Q: Which surface of the target, an adenylate kinase from unclassified Chloroflexota, does this 63-residue minibinder cover?

Target: MGDIIFMGPPGSGKGTQAQKLVRENGWVQLSTGDLFRSHIEAATELGKRVKPILDAGTYVPDDITVEMVRQRLRDIPKETRIVFDGFPRTIDQAKAIDRLLSEVGRGLDGVIYLDVPRNELIARVITRGKREGRSDDTARVIVKRLDVYEQNTRPLIDHYKQRGMLREVDGTGTVEEIATRLSEAAEATWSR

Starting binder: MTIEEKIKKVVNFFEQLEMPEGDDFLRLEKYIILYEDGEPNEEQEKKFEESLEKHIKFVDKFL

Computed backbone of the complex, before any changes:
Amino acid sequence: MGDIIFMGPPGSGKGTQAQKLVRENGWVQLSTGDLFRSHIEAATELGKRVKPILDAGTYVPDDITVEMVRQRLRDIPKETRIVFDGFPRTIDQAKAIDRLLSEVGRGLDGVIYLDVPRNELIARVITRGKREGRSDDTARVIVKRLDVYEQNTRPLIDHYKQRGMLREVDGTGTVEEIATRLSEAAEATWSR
Amino acid sequence: MTIEEKIKKVVNFFEQLEMPEGDDFLRLEKYIILYEDGEPNEEQEKKFEESLEKHIKFVDKFL
């Protein structure tokens, strides 16, 4: 059983679905946001390097993020499937994950992409915002987030699709309907 | 720090730590759009500066 990468646009419910998937199967979620939080809070050597970078409003270089992932992999039993969330975010990170997993005798099965139509994503957030009386401004924020996400994520999707490693899962419906589809996609036999 | 530097710090921090889902941050993003692309009135500028400063303090306390 190899590891998987979980991807999805903002507003897709990706975080909720990822947590449910790992909890129900006894898998481990690896989130780079959680890694940054834990290293900063523990004042590790990597956390001390990350603090001034974040304080300056800049992005953490890929080599630091990769090293945090490498350190985390040491603590995860080899037989336990990892679900990566928020990593990789760049092509360089995508190449790094292959090397990282190989170094510890792990493999990547592939990517599960939670596919939600753009208009549905916008509608979901607007409906939430209407209860707060902010629908027009909320729509502009979400459109910007979706544009940035698609621009940044397209190369990653193409990369994994070209490798035959991408599974697109319908992200519409109830939480339980989506969770069933994701579980089935994650557990279906992967090529190699 | 300039206003532009404060915006960069808060936005990039919340994005990298995967924190931008909260209603308070969504409100800040709306103010940022108004500040950069619109013509905010005096009350809107005050609310923007208050929201931005609140988020800067959160980031500084976290770090």

A: The binder's first helix and its tail lie against the target's F36, R37 and the stretch from K51 to V60. A binder loop reaches toward the target's S31 and R89, and the second helix faces the target's E132 to R145 region. All structures and outcomes here are computed by a model, not measured in an assay.

Q: The starting binder is our working design. What happens with L17→I/K30→M?

A: L17, in the first helix, rests on the target's F36, R37 and L54, and its backbone hydrogen-bonds to R37. K30, in the second, lies against the target's D137 and T138. The variant underperforms in silico and is dropped. I17 keeps only F36, M30 touches D137 and V141, and the binder's E18 loses its hydrogen bond to the target's S31. Isoleucine's branching may fit poorly, or the lost charge near D137 may matter; this step cannot separate them.

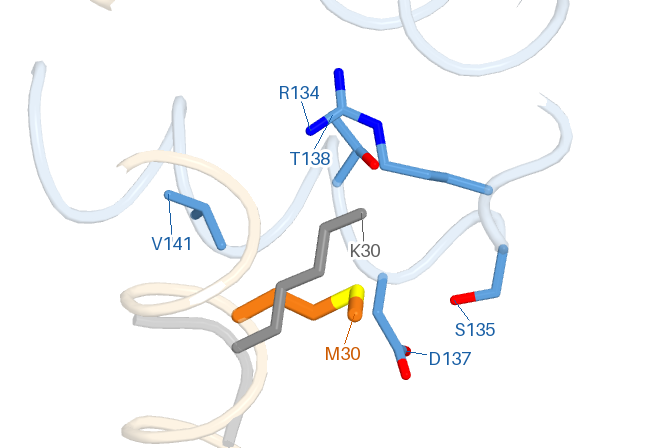
K30→M near the target's D137, T138 and V141, with the old side chain gray, the new one orange and target residues blue. In every panel, a dashed line is a polar contact in that particular model; a bond that most other predictions lack is treated as absent in the text.

Q: And E5→Q/K30→R?

A: E5, in the first helix, has no stable contact with the target, while K30 sits on D137 and T138. This pair is predicted to stabilize the complex, and it becomes the working design. Q5 still makes no lasting contact. R30 lies against the target's D137 and V141, though near the positive R134. Arginine's long, charged side chain may suit this patch, but removing E5's charge could also contribute.

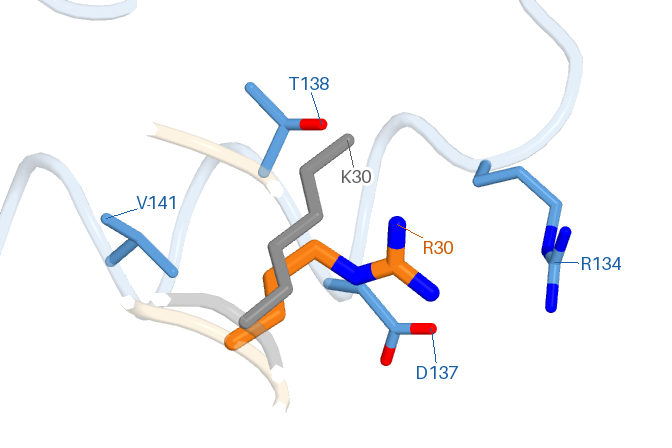
K30→R among the target's R134, D137, T138 and V141.

Q: What does L26→F do?

A: L26, in the second helix, only grazes the target's V125, R128, V141 and R145. The model finds the variant about as likely to bind, so leucine stays. F26 settles against the target's V125, T138, V141 and R145. There seems to be room for a ring, but the added contact brings no predicted benefit.

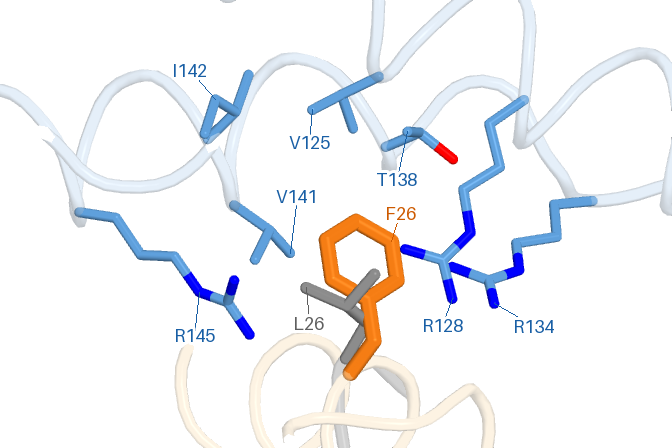
L26→F beside the target's V125, T138, V141 and R145.

Q: How about E18→D?

A: E18, in the loop after the first helix, hydrogen-bonds to the target's S31 and forms a salt bridge with R89, close to the negative D85. Performance in silico is essentially unchanged, and the edit is not kept. The shorter D18 loses both bonds and remains near D85, while the binder's Q16 gains contact with the target's F36. Those bonds apparently add little overall.

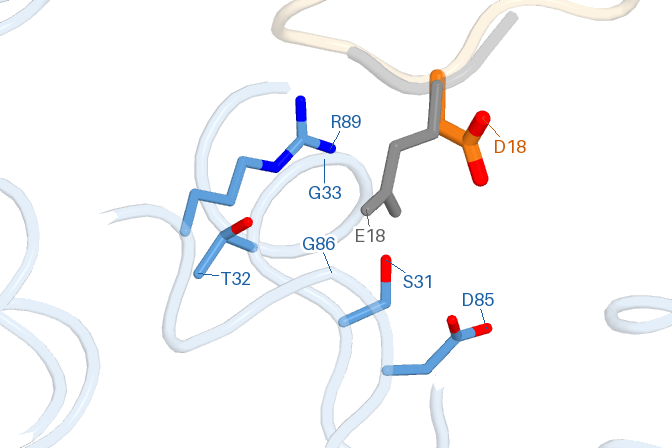
E18→D near the target's S31, D85 and R89.

Q: What comes of F25→Y/R30→K?

A: Both are in the second helix. F25 has no consistent partner, and R30 touches the target's D137 and V141, near R134. The variant performs on a par with the working design in silico and is set aside. Y25 brushes the target's R145, and K30 keeps D137. Elsewhere, the binder's D37 pairs with the target's R140, and its Q16 and F62 pick up the target's F36 and I40. Lysine is adequate in this setting, which cautions against crediting arginine alone for the earlier gain.

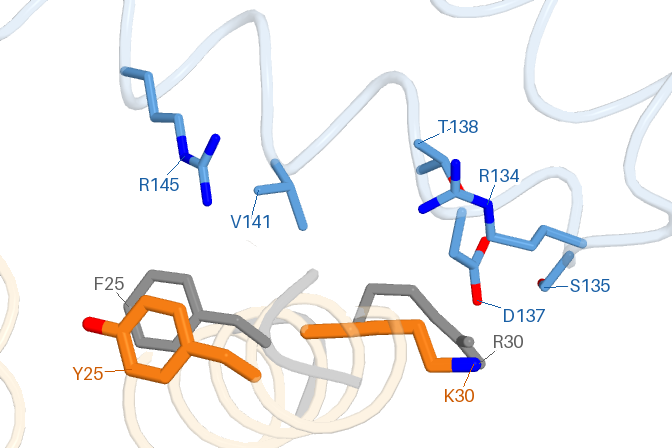
R30→K and F25→Y, with the target's D137, V141 and R145.

Q: And D37→E?

A: D37, late in the second helix, holds no steady contact in the working design. Predicted stability hardly moves, so aspartate remains. The longer E37 reaches the target's K144 and forms a salt bridge. An ion pair at the rim may be worth little because water competes for both charges.

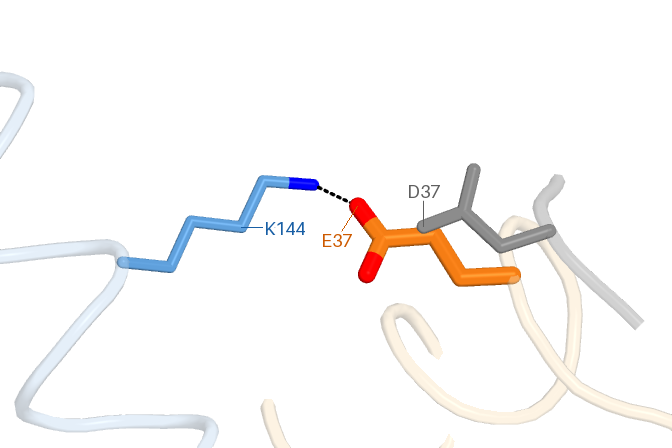
D37→E beside the target's K144.

Q: What about F13→H?

A: F13, in the first helix, presses against the target's L54. By the model, the variant is far less likely to bind, and it is discarded. No reliable placement on the target emerges, so there are no new contacts to read. A smaller, more polar ring probably makes a poor partner for leucine's hydrocarbon side chain.

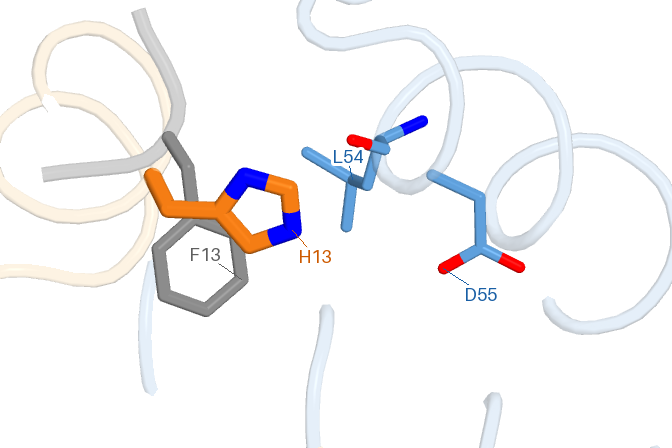
F13→H by the target's L54 and D55.

Q: How does Q16→L fare?

A: Q16, in the first helix, lies on the target's L54 and Y59 and hydrogen-bonds to the backbone of T58 and V60. The edit is predicted to destabilize the complex, so glutamine stays. L16 touches the target's F36 and V60 but cannot make those bonds. The binder's N12 and E15 also lose their hydrogen bonds to Y59, although its E18 and F62 gain contacts. The glutamine amide likely anchors a polar network along this target loop.

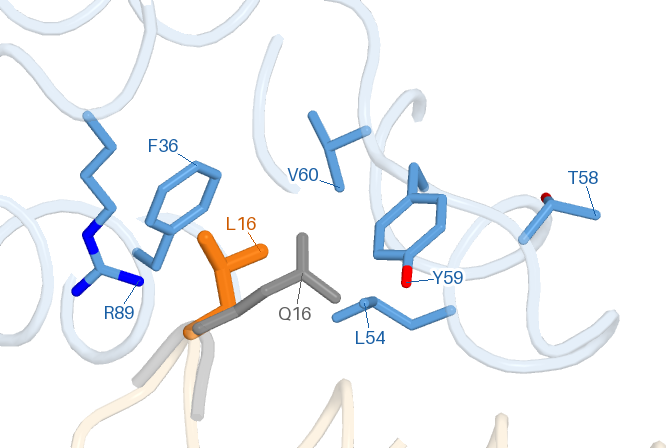
Q16→L among the target's F36, L54, T58, Y59 and V60.

Q: And K9→L?

A: K9, also in the first helix, rests against the target's D55 and forms a salt bridge with it. The variant underperforms badly in silico and is rejected. L9 touches the target's D55 and G57 but offers no charge. That probably leaves D55 partly covered and uncompensated, with the binder's acidic D60 nearby.

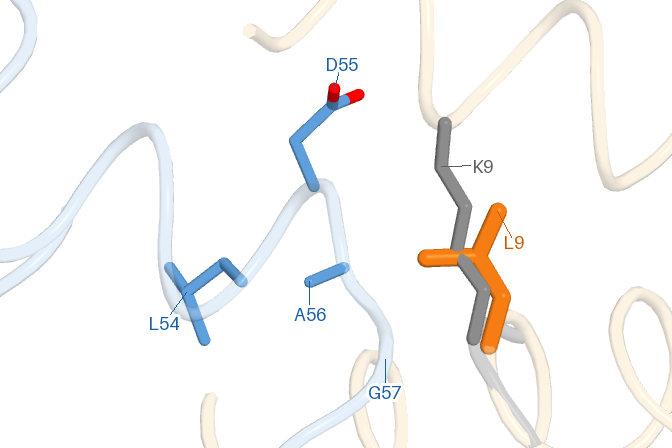
K9→L against the target's D55 and G57.

Q: What follows from E29→Q/L63→D?

A: E29, in the second helix, lies against the target's V141 and R145, making a salt bridge with the latter. L63, the binder's last residue, nestles against the target's K51, L54 and D55, with a backbone hydrogen bond to K51. Together the edits are predicted to destabilize the complex severely, and neither is kept. Q29 retains only V141, and D63 merely skims the target's I40 and E41. The binder's K9 also loses its bridge to D55. Aspartate seems ill suited to a spot beside L54 and D55, but the lost charge at position 29 may matter too.

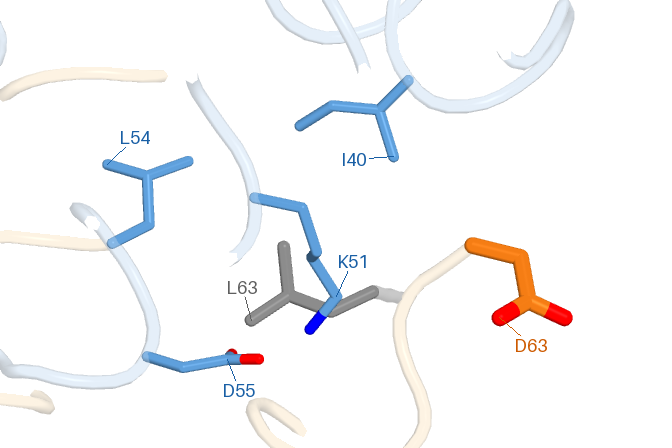
L63→D with the target's I40, K51, L54 and D55.

Q: What does the model make of D23→P?

A: D23, early in the second helix, has only a glancing contact with the target's R128. The variant is less likely to bind, by the model, and is not carried forward. P23 just brushes the target's R134. The binder's E21 loses its salt bridge to the target's R145, while its K9, Q16 and F62 gain contacts. Proline may constrain the neighboring loop, though the contacts give no clear explanation.

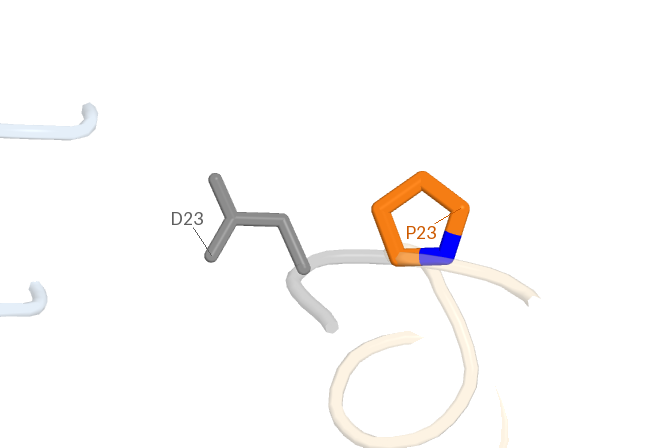
D23→P, with the old binder laid onto the new pose and no target residue close enough to be drawn.

Q: And E36→D/F62→V?

A: E36, in the second helix, forms a salt bridge with the target's K144. F62, in the third, leans on the target's R37. This variant underperforms by a wide margin in silico, so the working design stands. D36 has no lasting partner and V62 hardly reaches the target's I40, although the binder's D37 gains a bridge to the target's R140. Both new side chains are probably too short for the old contacts, and either could be responsible.

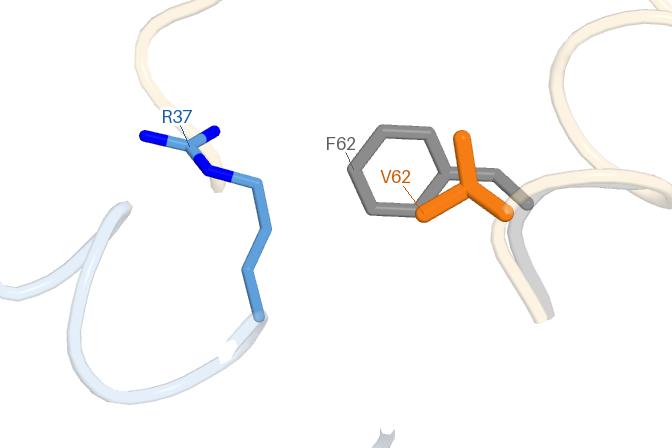
F62→V near the target's R37.

Q: What happens with E21→V?

A: E21, in the loop between the first two helices, lies against the target's R145 and makes a salt bridge with it. Predicted binding is much the same, and glutamate is retained. V21 only grazes the target's R128 and R145, while the binder's D37 and F62 gain contacts with the target's R140 and I40. The bridge appears dispensable, so its loss alone is unlikely to explain the D23→P result.

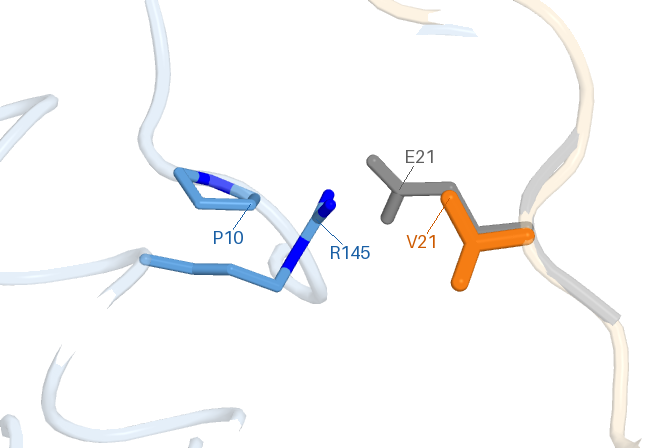
E21→V near the target's P10 and R145.

Q: And P20→M?

A: P20 sits in the same loop, with no persistent target contact. The variant outperforms the working design in silico and takes its place. M20 lies against the target's R145 and hydrogen-bonds to it through the backbone. The binder's Q16, E18 and F62 gain contacts with the target's F36, G33 and I40, respectively, and E18 is no longer close to the negative D85. Removing proline's ring may let the loop settle, while methionine supplies a flexible surface for the arginine.

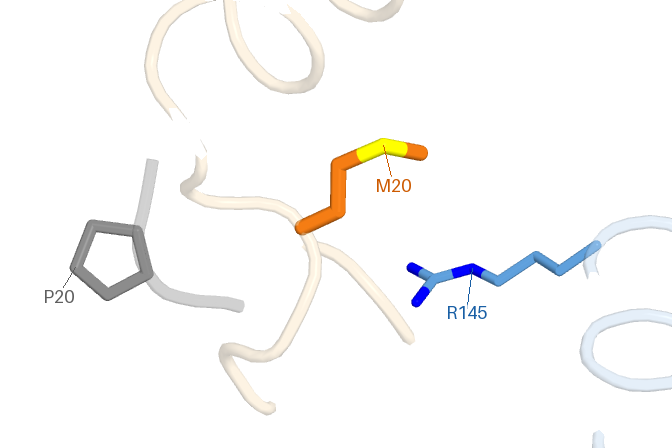
P20→M beside the target's R145, with the old binder laid onto the new pose.

Q: What about F13→Y/L17→D?

A: In the first helix, F13 rests on the target's L54, and L17 on F36 and R37, with its backbone bonded to R37. The model makes this variant much less likely to bind, and it is dropped. It yields no trustworthy pose. Both edits add polarity to a largely hydrophobic patch, which is the probable cause, but their shares are unknown.

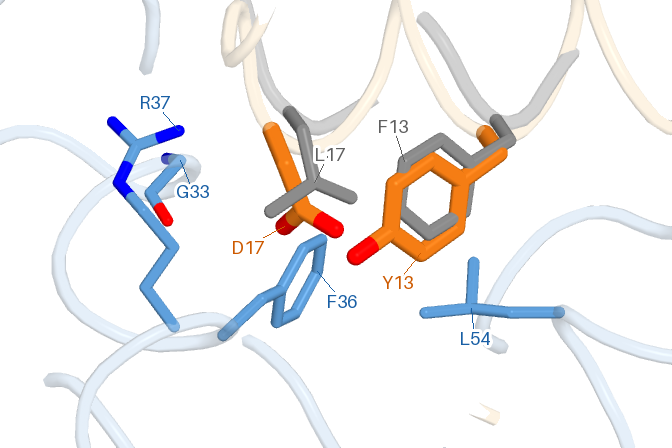
L17→D and F13→Y by the target's F36, R37 and L54, with the variant laid onto the earlier design's pose.

Q: Which design is best overall?

A: The one carrying E5→Q/P20→M/K30→R. It far outperforms the starting binder in silico, and its interface is predicted with confidence.

Final binder: MTIEQKIKKVVNFFEQLEMMEGDDFLRLERYIILYEDGEPNEEQEKKFEESLEKHIKFVDKFL

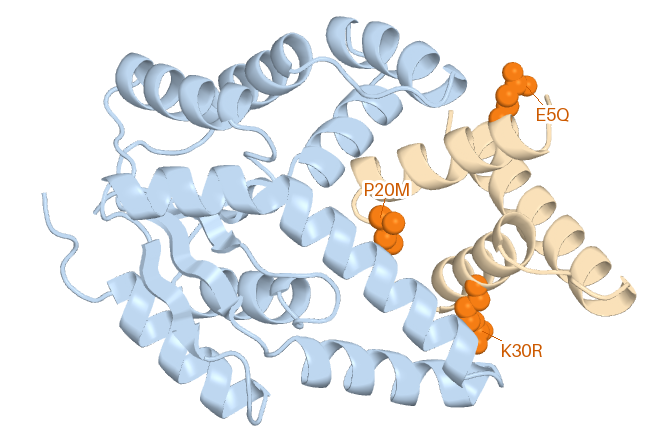
The whole final complex, with the target pale blue, the binder pale orange and the side chains that differ from the start as orange spheres.

Q: So what does this target want from a binder?

A: In the first helix, the predictions favor a positive side chain at 9 for the target's D55, a nonpolar ring at 13 for L54, and glutamine at 16 for the backbone of T58 and V60. In the loop, they prefer methionine to proline at 20, against the target's R145.

Paired edits give less certain support for leucine at binder position 17, large hydrophobic residues at 62 and 63, glutamates at 29 and 36 facing the target's R145 and K144, and arginine or lysine at 30 near its D137. Binder positions 18, 21, 26 and 37 tolerate the edits tried, and extra contacts at 26 or 37 bring no predicted gain.

The predictions argue against polar groups on the target's F36 and L54 patch, leucine at binder positions 9 or 16, and proline at 23.